# Interface mutations in a minibinder against bleomycin resistance protein

The target is bleomycin resistance protein from Chloroflexota.

Target sequence: MLIEQGRQAALTSIAPRFTVGDLEQALTFYEQLGFVATYQDEGFAIIERDGIDLHLNPSEELPKRHSVCWIGVTNIEALYQEYLPTNAISSPLVAQSWGLKEFSIRDPFRNLILFAESISEEEASAEEGA

Starting minibinder sequence: SLEDLIEELEALIQQLSYLYRKLGRPKSAERIKDKFEKVAESGDEDEIDEAIQIAQQMIGWLAKQLQ

Predicted complex (target, then binder):
Amino acid sequence: MLIEQGRQAALTSIAPRFTVGDLEQALTFYEQLGFVATYQDEGFAIIERDGIDLHLNPSEELPKRHSVCWIGVTNIEALYQEYLPTNAISSPLVAQSWGLKEFSIRDPFRNLILFAESISEEEASAEEGA
Amino acid sequence: SLEDLIEELEALIQQLSYLYRKLGRPKSAERIKDKFEKVAESGDEDEIDEAIQIAQQMIGWLAKQLQ
């Protein structure tokens, strides 16, 4: 007869937190990027895409330093094409000489998301020749 | 302060460079160092703060590749 052991503790989630000046404006911005609100009240919202959660916290005063989030992506070309018509893109898609293909978006409150995907040895070698 | 931000970024550049070298990518180490040193020299606190946050997260990504 098997006896079930007590359940071991486990961490279950993590989410970056962005301060925004207007929650509805932020929700509108992130919805165009494929995020959906999974929780919302007047004090904050949780938005989600592909298992990545972000917390949006409204404040009358934005912090001196805005938030930056680095998100790993598969098929970054497809994501970049999806985002082109949104006008959210802050930096275009570039295969960087340090082994990452990346682009960024910036919300109306200066928060930045850098999306990145590793490039192959072949692509990295071509960048070294430039 | 600007000086404190520059010192923090420079420390992170050393960590990034070290991790790239351990991964056998010394040219990538030099290129990321050049990129962020230009940011450190810019005198723009917002730009330097963004670079610090990016570098911290890149360090995590690189370190996992050594496991």

All structures and binding effects described here are computational estimates and remain to be confirmed by experiment.

## The target's Trp98 loop and Val68 strand

The mutant R31P/I32R/E50R ranks worse than the starting sequence, which remains the working design. Originally, Arg31 and Ile32 of binder helix 2 lie against target Ser97 and Trp98, while Glu50 of helix 3 forms a salt bridge with target Arg106. The mutant cannot be placed reliably on the target. A helix-breaking proline, a charge replacing a hydrophobic contact and repulsion from Arg106 are all plausible causes.

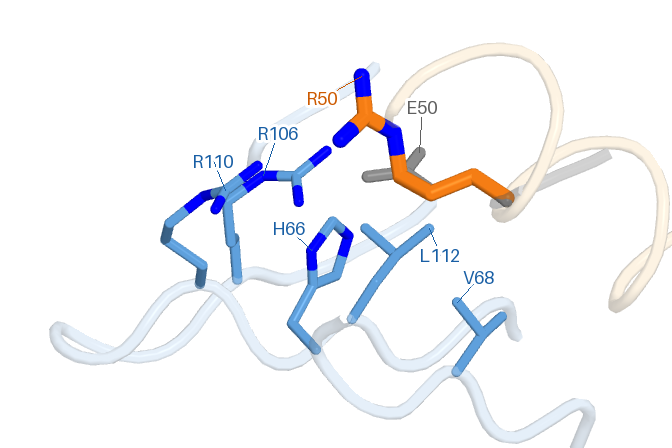
E50R laid onto the earlier pose, with the old side chain gray, the new one orange and target residues, including His66 and Arg106, blue. Only one of the repeated predictions is pictured each time, with dashes for its possible hydrogen bonds; a bond that most other predictions lack is treated as absent in the text.

K35I, in helix 2, is predicted to destabilize the complex. Binder Lys35 rests against the indole ring of target Trp98, and the mutant has no dependable binding mode. The shorter, β-branched isoleucine may meet that ring less easily than a flexible lysine does.

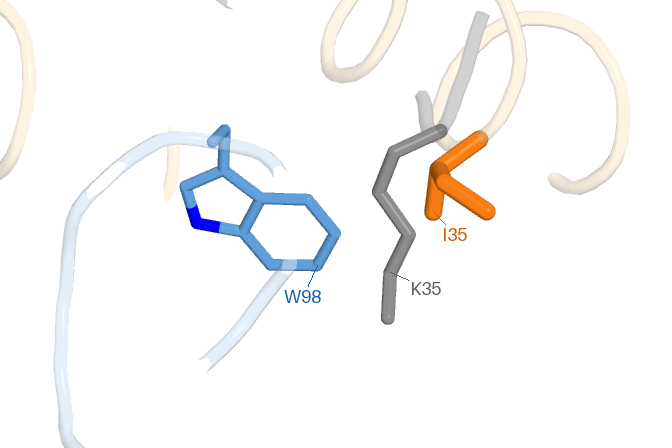
K35I beside target Trp98.

K35R/E50H/I54F also ranks worse, and its position on the target is uncertain. Besides altering the contact with target Trp98, it removes the acid facing target Arg106 and enlarges binder residue 54, which sits against target Val68 and Leu114. Lost charge pairing or crowding could be responsible, but the mutations cannot be separated.

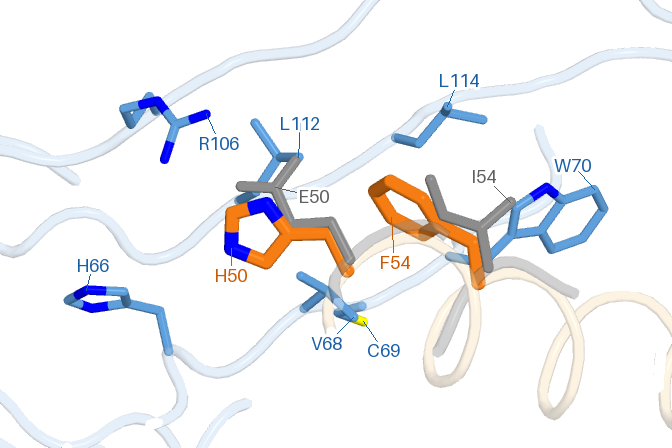
E50H and I54F near target His66, Val68, Arg106 and Leu114.

## Along helix 3 and its neighbours

W61H leaves the ranking about the same and is not retained. Near the end of helix 3, binder Trp61 contacts target Trp70, Leu100 and Ser118. Histidine keeps the Trp70 contact and hydrogen-bonds to Ser118, perhaps compensating for its smaller surface. Elsewhere, target Glu128 trades its salt bridge with binder Arg31 for contacts with binder Arg25, Lys27 and Ser28.

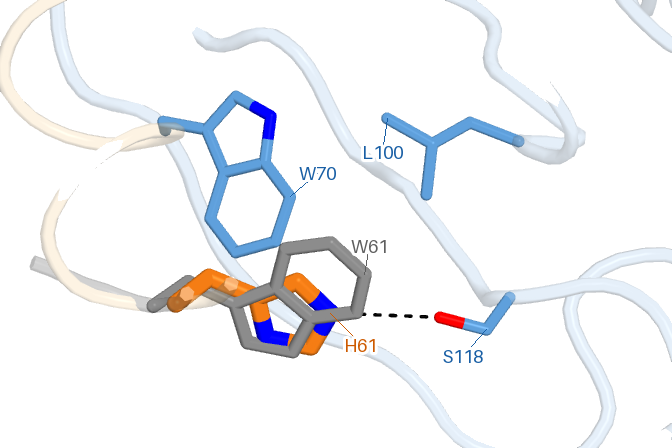
W61H with target Trp70, Leu100 and Ser118.

With D46N, predicted stability is essentially unchanged, and aspartate stays. The neutral amide in helix 3 gives up the salt bridge to target Arg110 and only grazes target Lys64, suggesting that this ion pair contributes little.

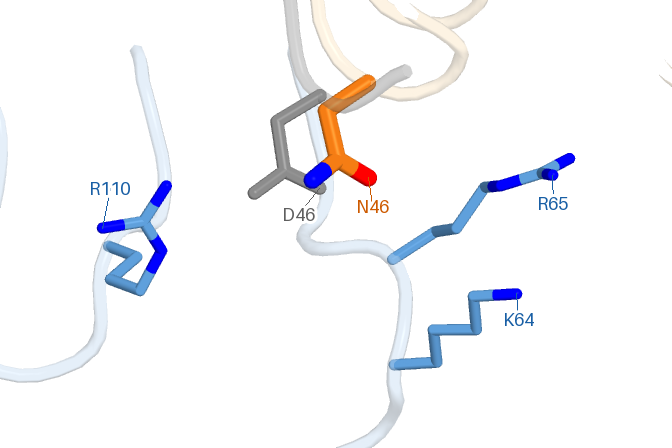
D46N with target Lys64, Arg65 and Arg110.

The combination R25L/I32M/E45D/D49E is predicted to destabilize the complex. In the working design, loop residue Arg25 only brushes target Gly99, Ile32 meets target Trp98, and Glu45 and Asp49 of helix 3 pair with target Arg65. Both acids keep their charge but change their reach. Without a trustworthy model of the mutant complex, the cause remains open.

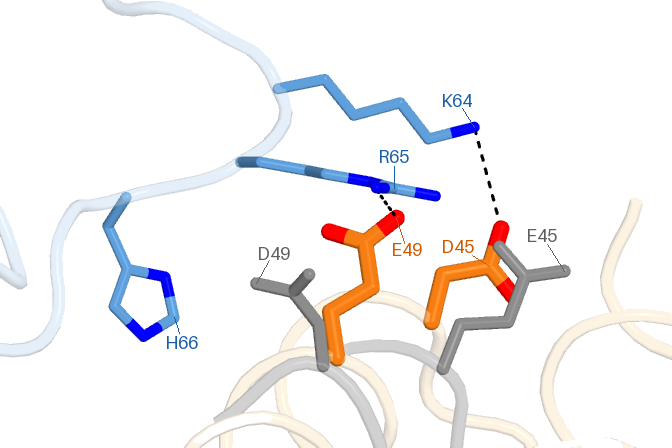
D49E and E45D near target Lys64, Arg65 and His66.

K35L ranks worse than the working design. Like isoleucine, leucine replaces the lysine lying on target Trp98 and leaves no well-defined bound structure. Since leucine suits helices and is not β-branched, the likelier shared explanation is that a purely aliphatic side chain fits this site poorly.

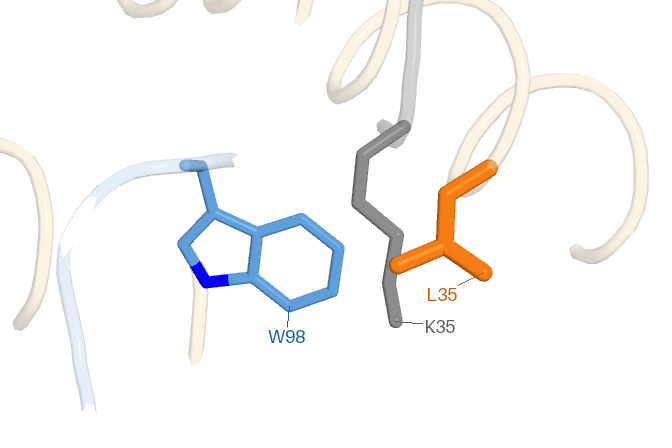
K35L beside target Trp98.

For L5N/R25F/E50L/I54E, the prediction is a less stable complex, with no reliable geometry. Binder Leu5, in helix 1, and Arg25 scarcely reach the target, whereas Glu50 and Ile54 are central. Removing the partner of target Arg106 could be costly, as could placing a carboxylate against hydrophobic target Val68 and Leu114, although neither effect is isolated.

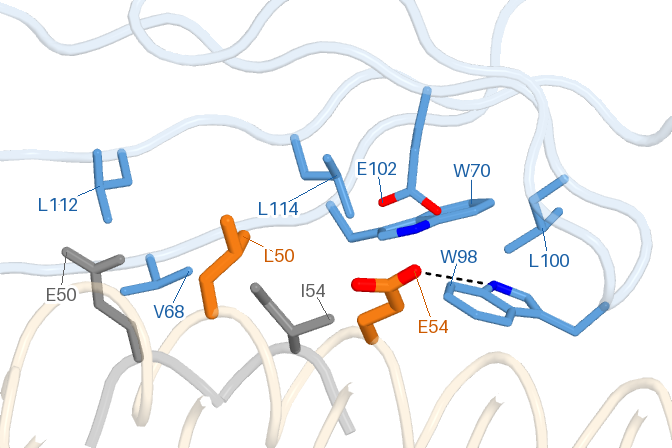
E50L and I54E near target Val68, Trp70, Leu112 and Leu114.

## Around target Arg65 and Trp98

D49Q ranks about level with the working design and is not kept. Binder Gln49 still lies along target Arg65 but forms no salt bridge, and target Glu128 again shifts from binder Arg31 toward Arg25 and Lys27. A negative charge at position 49 appears dispensable.

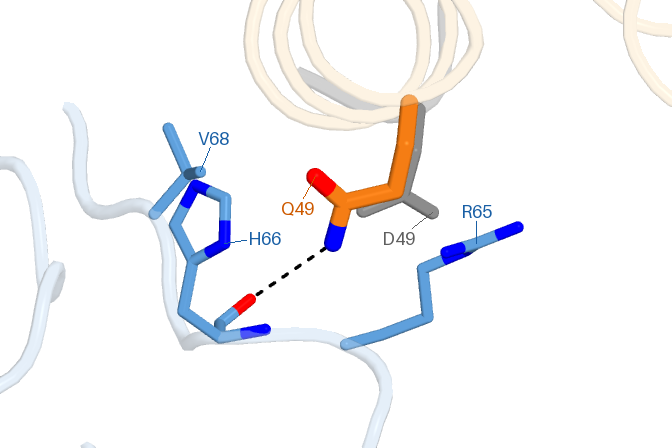
D49Q with target Arg65, His66 and Val68.

K35H ranks far better and becomes the working design. Histidine contacts target Trp98, as lysine did, and its flat, polar ring may complement the indole in a way that isoleucine and leucine cannot. Target Glu128 also leaves binder Arg31 for Arg25 and the backbone of Lys27 and Ser28. That same rearrangement accompanies W61H without benefit, so it is unlikely to explain the gain alone.

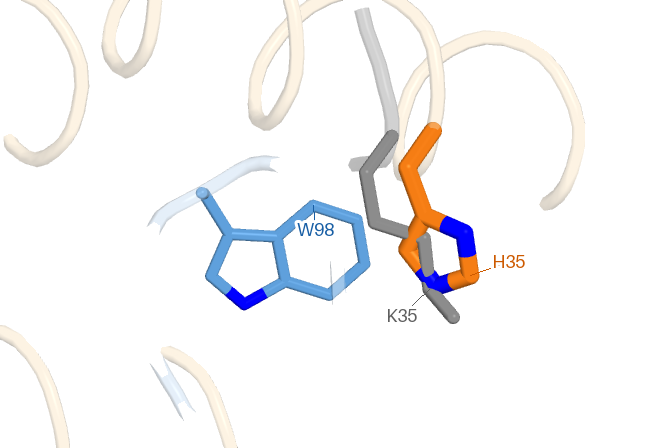
K35H beside target Trp98.

On this background, H35Y/D49S/Q53L is predicted to destabilize the complex. Binder Tyr35 still meets target Trp98, and Ser49 replaces the salt bridge to target Arg65 with a hydrogen bond. In helix 3, Leu53 keeps touching target Val68 but cannot reproduce glutamine's hydrogen bonds to the backbone of target His66 and Val68. Either the altered polar contacts or the larger ring at position 35 might account for the decline.

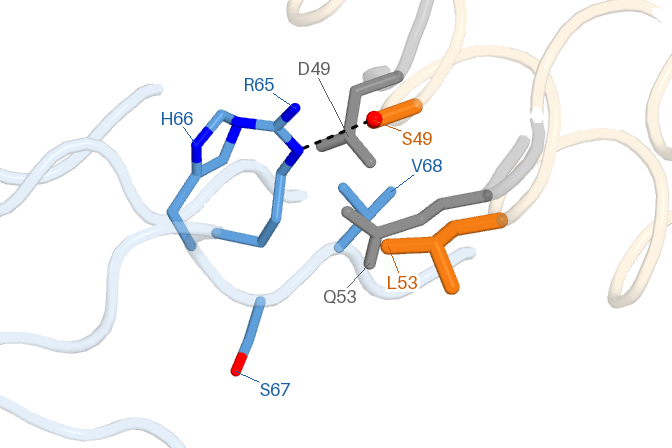
Q53L and D49S along target Arg65, His66, Ser67 and Val68.

D49Y is predicted to stabilize the complex and is carried forward. The tyrosine gives up the salt bridge, spreads across target Arg65 and His66, and hydrogen-bonds to the His66 backbone. Binder Glu50 and Met58 gain contacts with target Leu112 and Leu100, respectively, while binder Gln53 loses its hydrogen bonds to the target backbone. Broader packing seems to outweigh these polar losses.

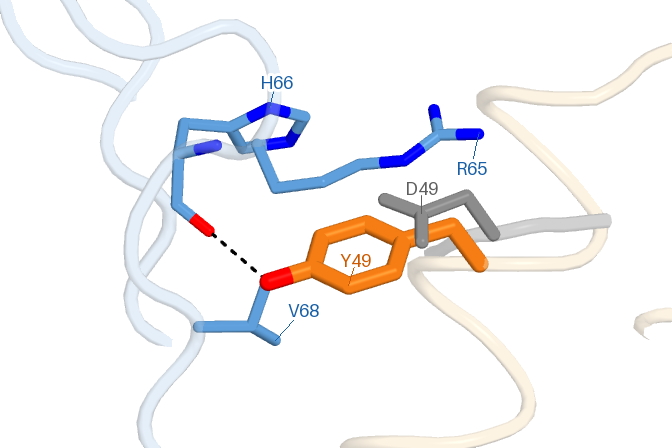
D49Y with target Arg65, His66 and Val68.

## The target's Trp70 strand and the flanking contacts

R25V/I54A/Q57M ranks far worse. Binder Val25 loses the arginine's contacts with target Trp98 and Glu128, and neighbouring Lys27 and Ser28 lose their backbone hydrogen bonds to Glu128. In helix 3, Ala54 hardly reaches target Leu114. Binder Met57 still touches target Trp70 but lacks the amide that bonded to the backbone of target Val68 and Trp70. The penalty may well be shared among these sites.

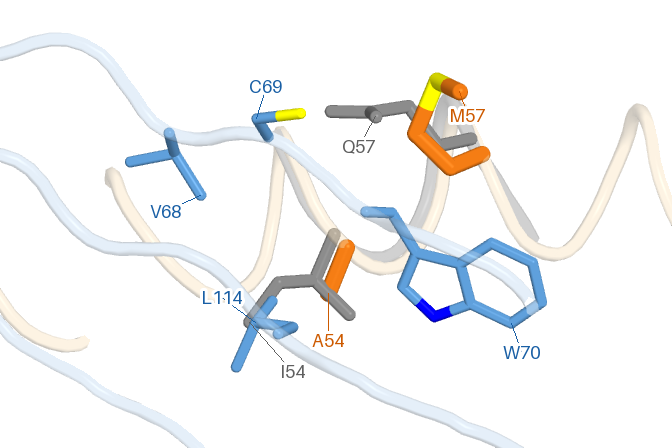
Q57M and I54A with target Val68, Cys69, Trp70 and Leu114.

S28M/R31K/D46E/G60A ranks better, and all four mutations enter the working design. In helix 2, Met28 exchanges serine's hydrogen bonds to target Glu128 for packing that extends from target Trp98 to Gly99 and Glu121. Binder Lys31 forms a salt bridge with Glu128, while binder Arg25 and Lys27 lose contacts. In helix 3, Glu46 keeps its pairing with target Arg110, loses that with Arg65 and reaches His66; Ala60 makes no lasting contact. Fuller coverage of the Trp98 loop is a reasonable explanation, though no single mutation can be credited.

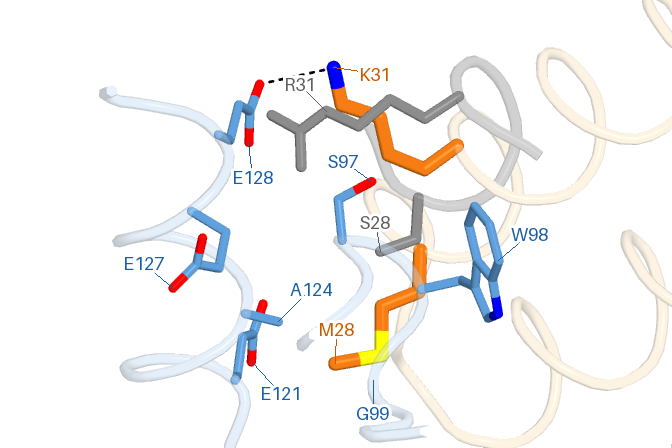
S28M and R31K near target Ser97, Trp98, Gly99, Glu121 and Glu128.

Adding Q14P/I32L/E45D is predicted to stabilize the complex further, and this mutant becomes the working design. Binder Leu32 preserves the contact with target Trp98, Asp45 preserves the salt bridge to target Arg65, and Ile54 newly touches target Trp70. Position 14 in helix 1 has no persistent target contact before or after. These small differences do not clearly explain the gain, particularly as proline usually strains a helix.

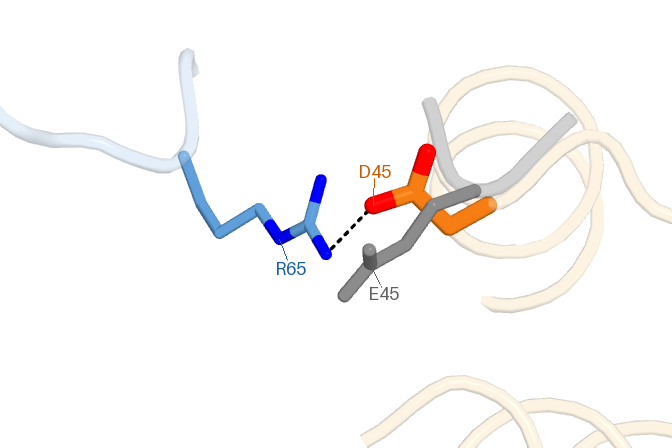
E45D beside target Arg65.

Q57D is predicted to destabilize the complex greatly. The shorter aspartate retains packing and a backbone hydrogen bond at target Trp70, but loses the bond to target Val68 and the contact with Cys69. Binder Ile54 also disengages from Val68 and Trp70. Glutamine probably suits this strand because it has the necessary reach and can both donate and accept hydrogen bonds, whereas a carboxylate only accepts them.

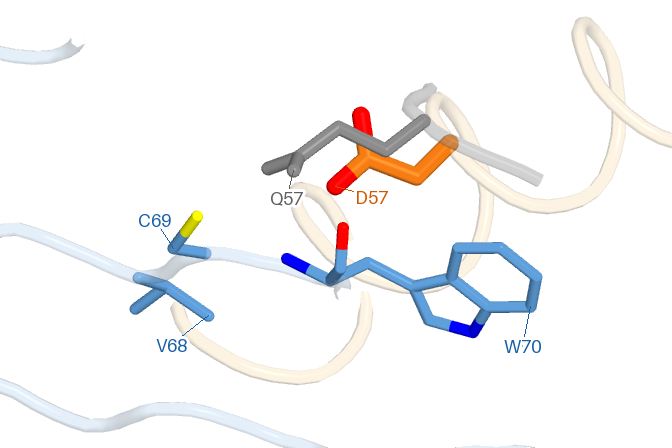
Q57D with target Val68, Cys69 and Trp70.

## Within and beside the contact faces of helices 2 and 3

I48V makes no appreciable difference to the ranking and is not adopted. Neither side chain at this helix 3 position engages the target consistently. Binder Ile54 loses its contact with target Trp70, which suggests that this particular contact matters little.

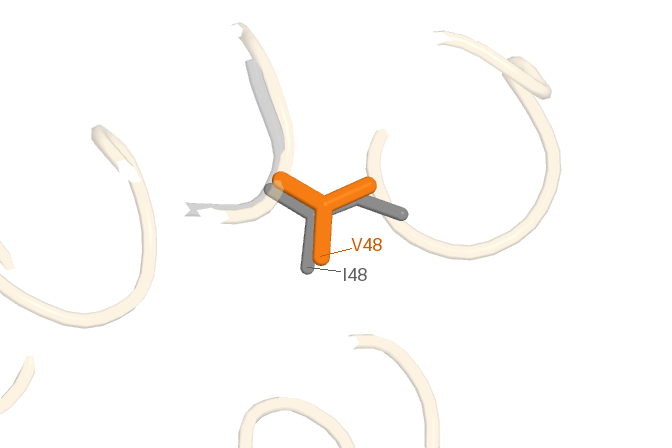
I48V, with no target residue close enough to be drawn.

The ranking likewise holds steady with D34E, so the working design is unchanged. This helix 2 position has no sustained target contact with either acid, and an added methylene that preserves the charge would be expected to do little.

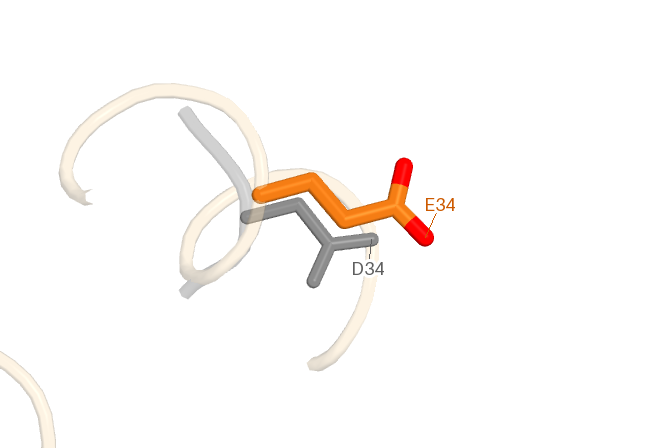
D34E, with no target residue near enough to show.

L32R/D45G/E50L ranks far worse, and no credible bound arrangement emerges. It places a charge where binder Leu32 meets target Trp98 and removes the acids paired with target Arg65 and Arg106; glycine may also loosen helix 3. Every mutant that replaces binder Glu50 ranks worse, consistent with an important role, although each carries other mutations too.

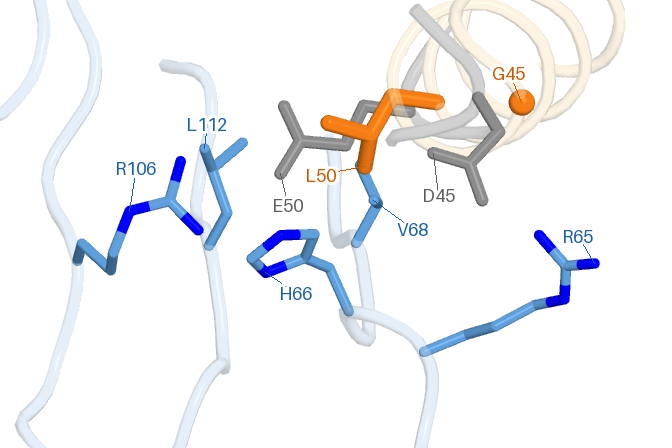
E50L and D45G near target Arg65, His66, Val68, Arg106 and Leu112.

## The interface as a whole

The best design combines Q14P/S28M/R31K/I32L/K35H/E45D/D46E/D49Y/G60A. It ranks far better than the start, and its interface is predicted with confidence.

Final sequence: SLEDLIEELEALIPQLSYLYRKLGRPKMAEKLKDHFEKVAESGDDEEIYEAIQIAQQMIAWLAKQLQ

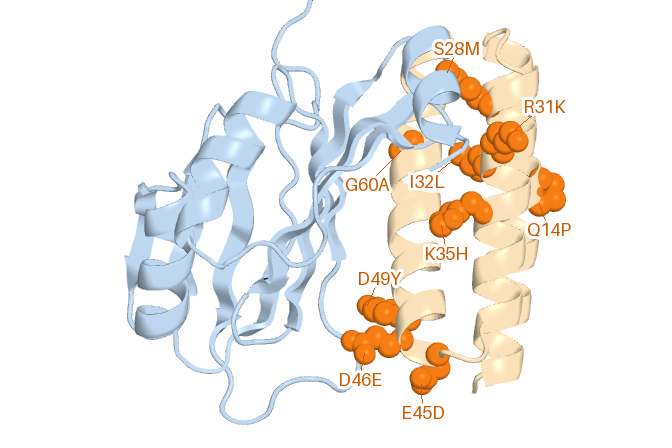
The final complex, with the target pale blue, the binder pale orange and side chains that differ from the start as orange spheres.

The predictions favor a binder that surrounds target Trp98 while laying helix 3 along the target's Val68–Trp70 strand. Binder Tyr20, Met28, Leu32 and His35 gather around Trp98, with binder Lys31 pairing with target Glu128 nearby. The clearest preference here is for histidine's small polar ring at position 35.

On helix 3, single mutations support an aromatic hydrogen-bonding residue, tyrosine, at position 49 and a long amide, glutamine, at position 57. Hydrophobic binder residues at 54, 58 and 61 cover target Val68, Trp70, Leu100 and Leu114, although histidine is tolerated at 61. Acids at binder positions 45, 46 and 50 face target Arg65, Arg110 and Arg106, respectively. Of these, Glu50 seems most worth preserving, while the charge at 46 appears optional.

The predictions disfavor isoleucine or leucine at binder position 35 and aspartate at 57. Less directly, the combined mutants argue against arginine at 32, removal of the acid at 50, and shrinking, enlarging or charging Ile54.